# Designing a minibinder against flagellar FliJ

The target was the flagellar FliJ protein from Pseudomonadota.

Target sequence: MASQTKKLGRIADVFHDLETVERVRVSDLTQEIASLRAAQDDIFRSLESPSPVNGLFTALLSSRVGRLERRIQQLSREHEIALKRYAEAAARGRSADRLLAEAKGEEARKREQAELEALLEFQEAVGAQGRGKSPRPS

Starting binder sequence: MNDEEEEIIIALAEIAKKFAPDLYEELKELIKEAKEKGDFSKFIRSEKLDKILDKIIKRMREKK

In silico complex, binder last:
Amino acid sequence: MASQTKKLGRIADVFHDLETVERVRVSDLTQEIASLRAAQDDIFRSLESPSPVNGLFTALLSSRVGRLERRIQQLSREHEIALKRYAEAAARGRSADRLLAEAKGEEARKREQAELEALLEFQEAVGAQGRGKSPRPS
Amino acid sequence: MNDEEEEIIIALAEIAKKFAPDLYEELKELIKEAKEKGDFSKFIRSEKLDKILDKIIKRMREKK
């Protein structure tokens, strides 16, 4: 018999797995953004060096900084979405865990009551058997 | 049916749409029935839900 507890557990597992997927996504985006910012910083340091060479080199580096900034902004928007999805999955996992705990409590109480009733029936049967039997051959 | 149970059902629909879209319409029918009757327990005990969860879990593990 499939129990509600087993199904709720599977549902909770789905949300916890989703939380993990989103946590990995957040981590990956954080790392990529940091890498792009490091590349951007390297270019800024190159532009700060005294270099009388030419304006074309400066224009190329400035263009690359701009492209990096646009990519960083795009990834930052994706990162914000991933953070929201992560928080949602975590909250939904906690809700499923609470429903699971409630179902486990109900199952445990019902099982304990059934076991108590079975024990009392056995004790009554044993008591009745002991009162009703007295075979003494001689 | 309480707000927490409704949120769980809605969240499952969102996940099914992403990971098991071929079973999404079947899940929506189960959800509609559960909301109309206010019967979360019947939704949870459904054998159709078992199939949907199996596919969701399998596909989530395949995609990583």

All structures and effects described here came from computer prediction, and none was confirmed by experiment.

## Round 1: L53M

The L53M mutation was predicted to be harmless, with no clear gain. Leu53, in the binder's fourth helix, lay against the target's Arg10 and Ile11, and methionine did the same, suggesting that another long nonpolar side chain could serve. A few contacts elsewhere disappeared, including a hydrogen bond from binder Glu4 to target Ser95. The starting design remained the parent, the best design so far and the basis for the next round.

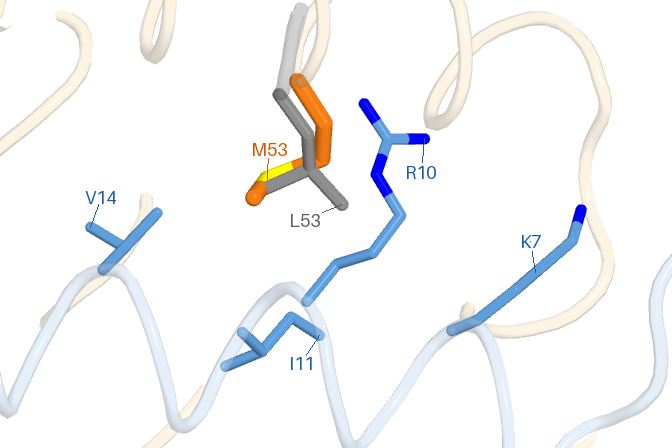
L53M near target Lys7, Arg10, Ile11 and Val14, with the old side chain in gray, the new one in orange and target residues in blue. Dashes in these pictures mark polar contacts in a single prediction; the text counts only contacts that most of the models share.

## Round 2: L12R

With L12R, the binder was much less likely to bind, by the model. Leu12, in the first helix, had nestled against the target's Ile11 and Phe15, whereas the variant could not be placed reliably. Burying a charge against these hydrophobic residues was probably costly. The parent kept its leucine.

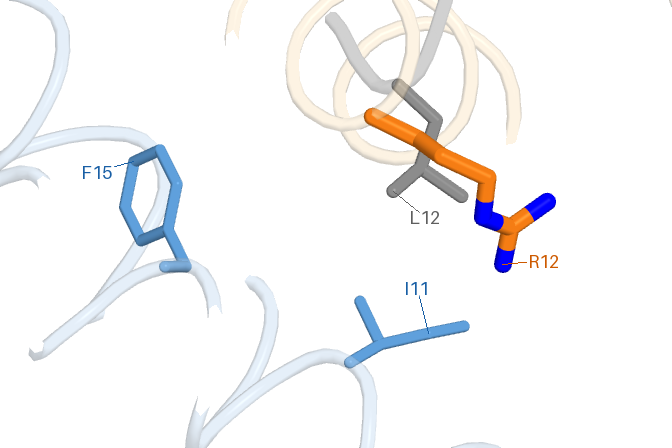
L12R beside target Ile11 and Phe15.

## Round 3: I44A

The predicted effect of I44A was negative. From the third helix, Ile44 had touched the target's Gln4, Lys7 and Leu8, while its backbone hydrogen-bonded to Lys7. The alanine variant had no dependable binding position and was dropped. Alanine retains the backbone groups, so lost side-chain bulk was the likelier cause.

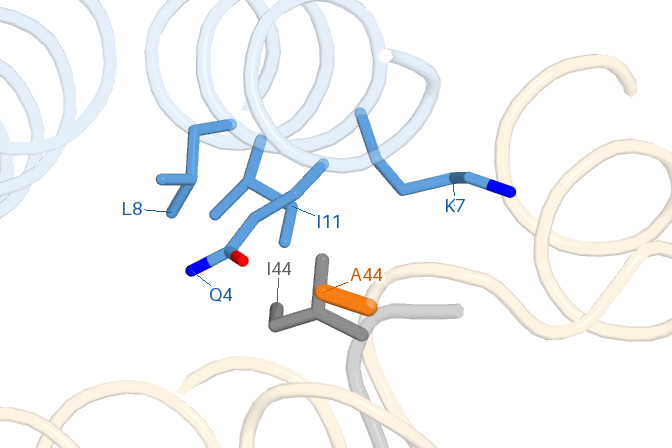
I44A among target Gln4, Lys7, Leu8 and Ile11.

## Round 4: E4Q, E5Q, I44V and L49F

Together, E4Q, E5Q, I44V and L49F were predicted to be very harmful. Binder Glu4 had formed a salt bridge with target Arg98 and a hydrogen bond with Ser95, and binder Glu5 had rested on target Leu99. The mutations neutralized both glutamates, shortened Ile44 and enlarged Leu49, which only grazed target Ile11. No convincing complex emerged, and the blame could not be divided. The parent stood.

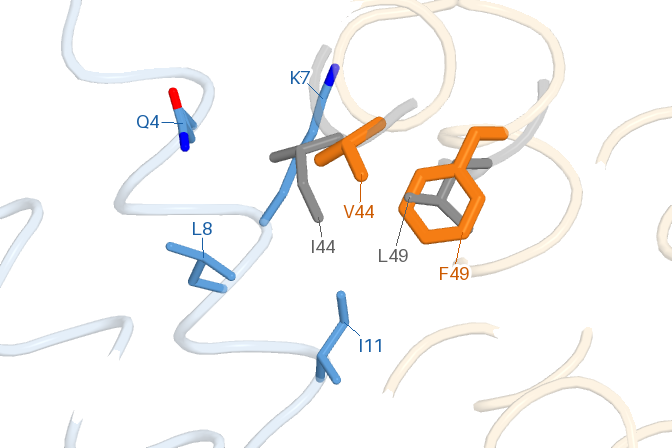
I44V and L49F near target Gln4, Lys7, Leu8 and Ile11.

## Round 5: E4K, E5G, A11M and K64R

Combining E4K, E5G, A11M and K64R had a strongly negative predicted effect. Binder Lys4 may have repelled target Arg98, and glycine may have loosened the first helix. Methionine added bulk where binder Ala11 met target Phe15 and Arg92, while binder Lys64 had only brushed target Val21. With the variant's placement uncertain, no single cause could be identified, and the set was discarded.

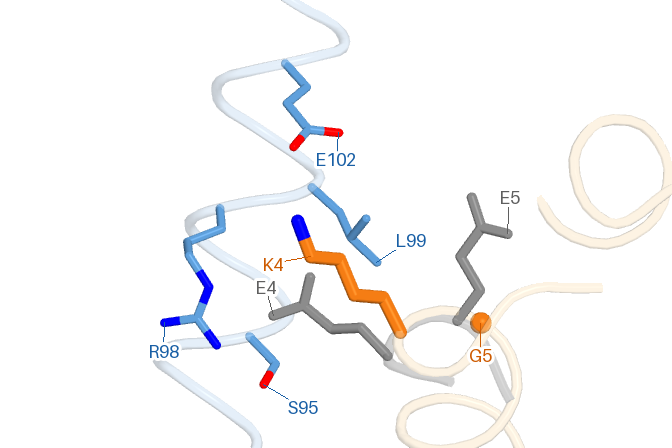
E4K and E5G, laid onto the parent's pose, near target Ser95, Arg98, Leu99 and Glu102.

## Round 6: L49D

L49D left the binder less likely to bind, by the model, and was not kept. Leu49, in the fourth helix, had made only glancing contact with target Ile11, yet the aspartate variant lacked a trustworthy pose. So small a contact hardly explained the result. Perhaps the leucine also supported the binder's own fold.

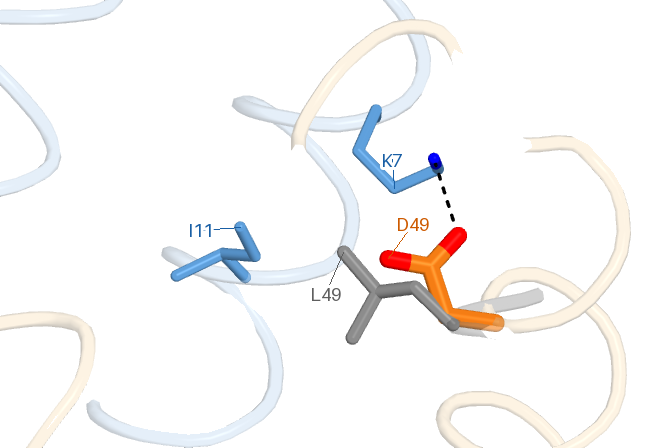
L49D near target Lys7 and Ile11.

## Round 7: L53T

The model predicted L53T to be harmful. Leucine and methionine had both reached the target's Arg10 and Ile11, but with threonine the complex was poorly defined. This shorter, more polar residue probably covered the surface less well, and its branching near the backbone is less suited to a helix. The parent was unchanged.

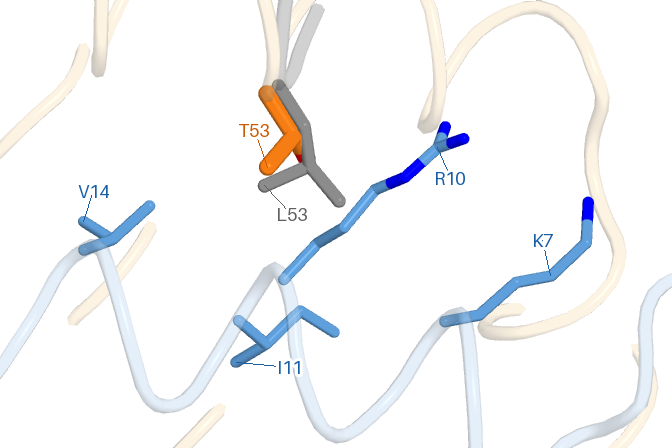
L53T facing target Lys7, Arg10, Ile11 and Val14.

## Round 8: E5D

For E5D, the predicted effect was strongly negative. Binder Glu5 had leaned on target Leu99, and the aspartate variant could not be positioned with confidence. The charge was the same, so shorter reach or aspartate's weaker preference for helices may have mattered, though this contact alone did not explain so large a loss. Glutamate stayed.

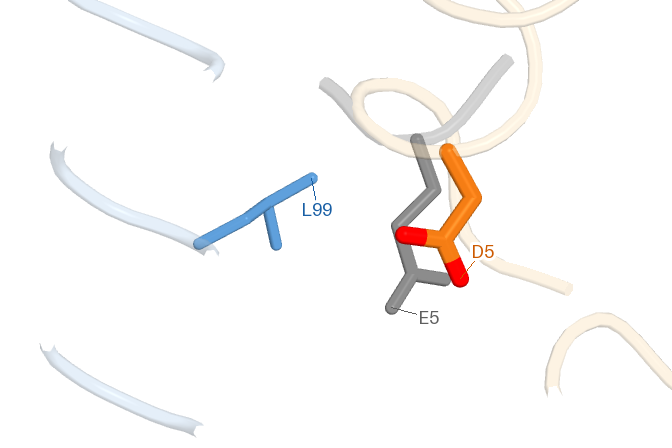
E5D next to target Leu99.

## Round 9: I15K

By the model, I15K made the binder far less likely to bind. Ile15, in the first helix, had sat against the target's Val14, Phe15 and Leu18, and no reliable arrangement was found with lysine. As at binder position 12, a charge appeared unwelcome on a hydrophobic patch. The mutation was rejected.

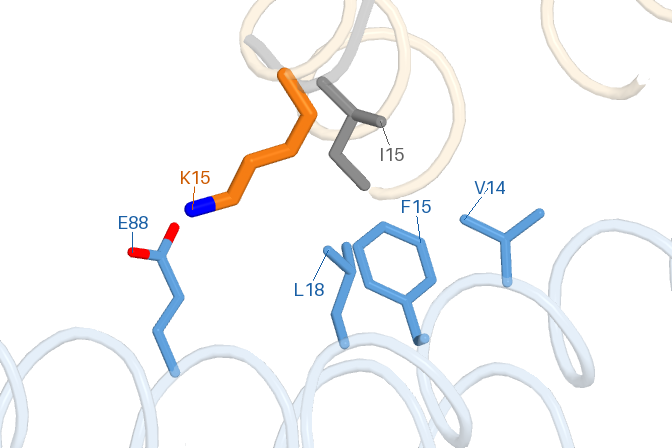
I15K near target Val14, Phe15, Leu18 and Glu88.

## Round 10: A11L, I15V, I56V and K64R

The set A11L, I15V, I56V and K64R was predicted to be harmless but no real improvement. Binder Leu11 kept alanine's contacts with target Phe15 and Arg92 and also reached Leu18. The smaller binder Val15 held on to Leu18 but lost Val14 and Phe15, so the larger neighbor may have compensated.

Binder Val56 still touched target Val14, while Arg64 found no lasting partner. At target Arg92, the salt bridge from binder Glu14 disappeared and binder Glu7 came into contact. The starting design remained the parent.

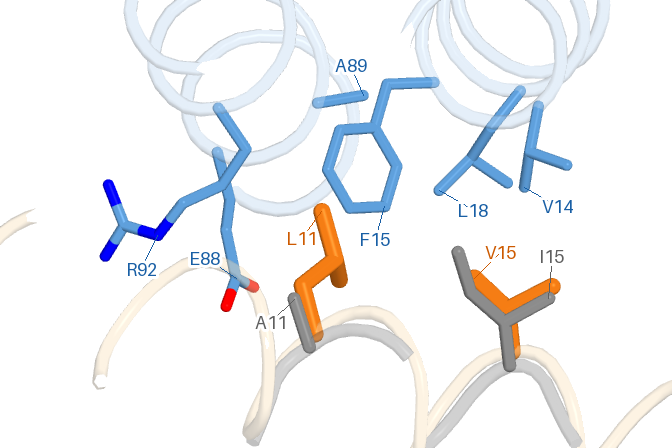
A11L and I15V near target Val14, Phe15, Leu18 and Arg92.

## Round 11: E4F

E4F was predicted to be harmful and was set aside. Phenylalanine could supply neither the salt bridge to target Arg98 nor the side-chain hydrogen bond to target Ser95, and the variant's position became uncertain. This suggested that a large nonpolar ring was a poor substitute for glutamate's polar pairing.

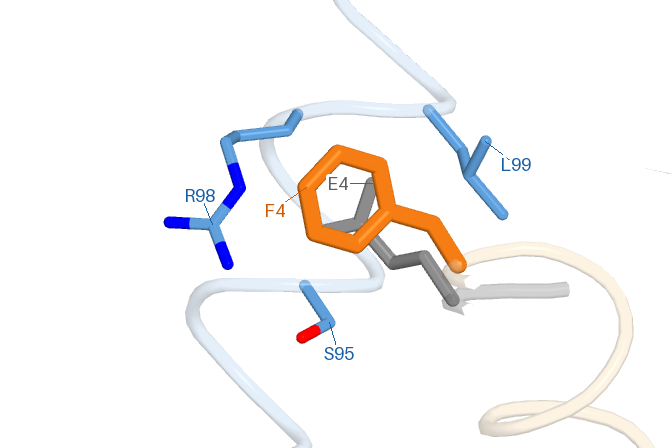
E4F beside target Ser95, Arg98 and Leu99.

## Round 12: L12Q

The predicted effect of L12Q was sharply negative. With glutamine replacing the leucine that met target Ile11 and Phe15, the model again found no credible complex. Glutamine is neutral, so arginine's charge was probably not the whole problem in round 2: the site seemed to need a hydrophobic side chain. Leu12 was retained.

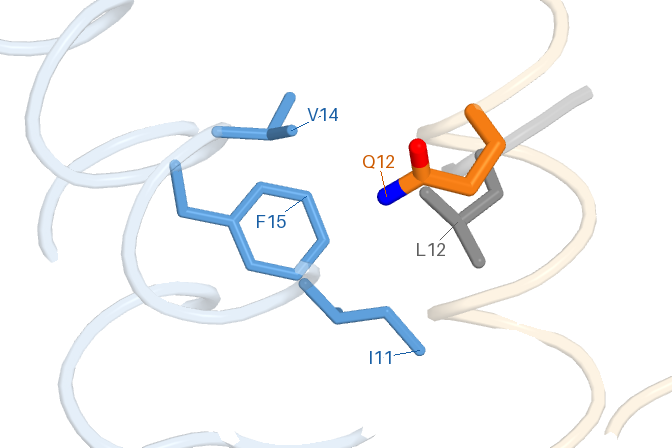
L12Q near target Ile11, Val14 and Phe15.

## Round 13: E4A, L12K, R45L and L53S

A binder carrying E4A, L12K, R45L and L53S was much less likely to bind, by the model. The set removed the acid that paired with target Arg98 and made both leucines facing target Ile11 polar. It also replaced binder Arg45, whose backbone had hydrogen-bonded to target Lys7. The variant had no secure placement and was dropped. The result fitted earlier losses at binder positions 4, 12 and 53 without isolating any of them.

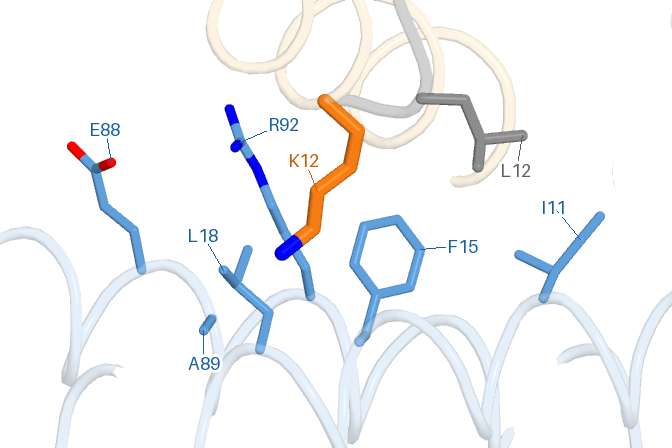
L12K, laid onto the parent's pose, near target Ile11, Phe15 and Leu18.

## Round 14: S41H, L53Q, D54Q and M60L

As a group, S41H, L53Q, D54Q and M60L were predicted to be highly harmful. Binder Ser41 had hydrogen-bonded to target Gln4, and binder Met60 had touched target Asp17 and Leu18. At target Arg10, binder Leu53 had provided packing and Asp54 a salt bridge. The variant's pose was unreliable. Weakening both interactions with Arg10 was one plausible cause, though not separately tested. The parent stayed the same.

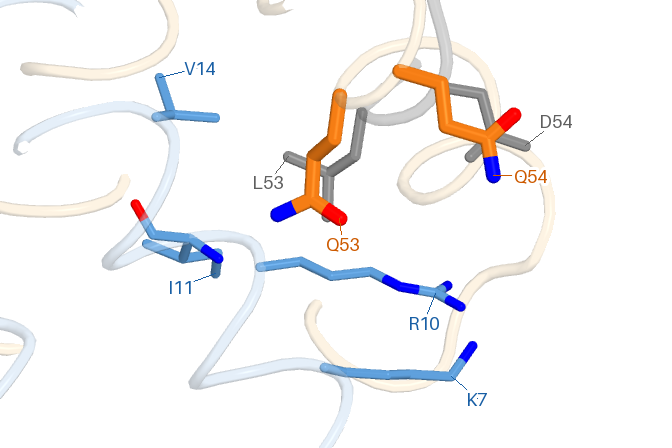
L53Q and D54Q facing target Lys7, Arg10, Ile11 and Val14.

## Round 15: I44L

The model predicted I44L to be helpful. Leucine preserved isoleucine's contacts with target Gln4, Lys7 and Leu8, along with the backbone hydrogen bond to Lys7. Nearby, binder Leu49 gained contact with that lysine, while the backbone of binder Arg45 lost its bond to it. Unlike alanine, leucine maintained the bulk, and its different branching may have improved the fit. This variant became the parent.

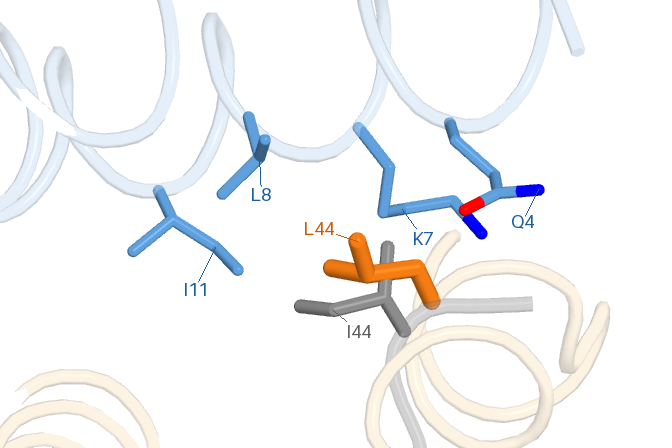
I44L among target Gln4, Lys7, Leu8 and Ile11.

## Round 16: K18R

K18R had a positive predicted effect. In the new parent, Lys18 of the first helix formed a salt bridge with target Glu22 while lying near the like-charged target Arg85. Arginine kept both relationships and also packed against Arg85. The flat ends of arginines can stack despite their shared charge, which might explain the gain. K18R was carried forward alongside I44L.

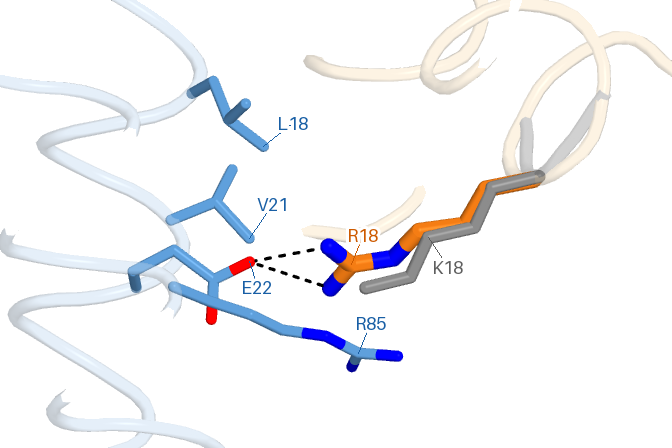
K18R near target Leu18, Val21, Glu22 and Arg85.

## Round 17: E14K, D22E, I57L and M60I

Adding E14K, D22E, I57L and M60I made the binder more likely to bind, by the model. Binder positions 14 and 22 had no persistent target contact in either the parent or the variant. In the fourth helix, Leu57 kept the contact with target Val14 and added Asp13, while Ile60 took over methionine's contacts with target Asp17 and Leu18.

Elsewhere, binder Glu7 met target Arg92, binder Lys64 met target Asp17, and binder Ile8 gained contact with target Leu99 as Glu4 lost it. Better packing may have contributed, but no mutation could be credited alone. All four were kept.

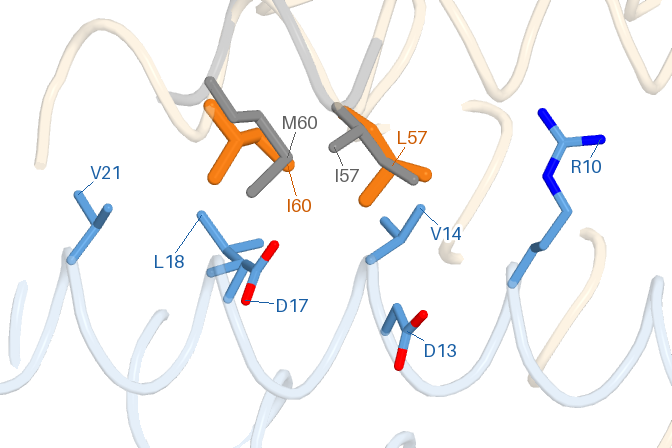
M60I and I57L near target Asp13, Val14, Asp17 and Leu18.

## The final design

The best design carried E14K, K18R, D22E, I44L, I57L and M60I. By the model, it was far more likely to bind than the starting design, and its interface was predicted with confidence.

Final binder sequence: MNDEEEEIIIALAKIAKRFAPELYEELKELIKEAKEKGDFSKFLRSEKLDKILDKILKRIREKK

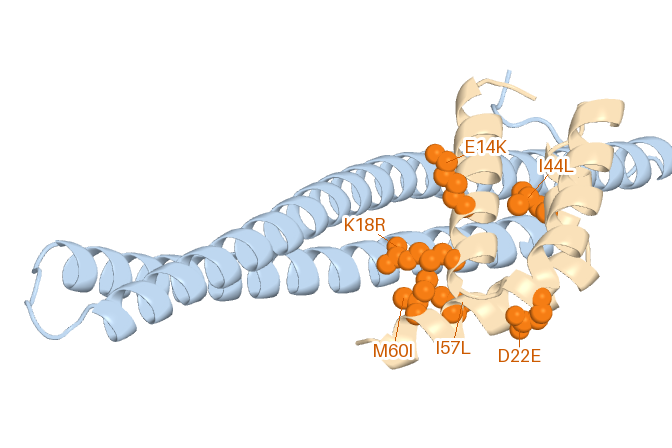
The final complex, with the target in pale blue, the binder in pale orange and side chains that differ from the start as orange spheres.

## What this target wants from a binder

The predictions favored hydrophobic coverage of the target's Leu8, Ile11, Val14, Phe15, Leu18 and Leu99. The clearest requirements on the binder were nonpolar side chains at positions 12 and 15, leucine at 44, and a long nonpolar residue such as leucine or methionine at 53. Binder Ile8 and Phe40 also covered this surface but were never varied.

Around that patch, the modelled interface paired opposite charges. Binder Glu4 met target Arg98, binder Glu7 met target Arg92, and binder Asp50 and Asp54 met target Arg10. Binder Arg61 and Lys64 paired with target Asp17. Single mutations supported glutamate at binder positions 4 and 5, and arginine at 18, beside target Glu22 and Arg85.

The predictions argued against polar or charged residues at binder position 12, lysine at 15, aspartate at 5 or 49, phenylalanine at 4, and small side chains at 44 or 53. They favored modest changes of shape that preserved each contact's chemistry, although E5D showed that even a similar residue could carry a large predicted cost.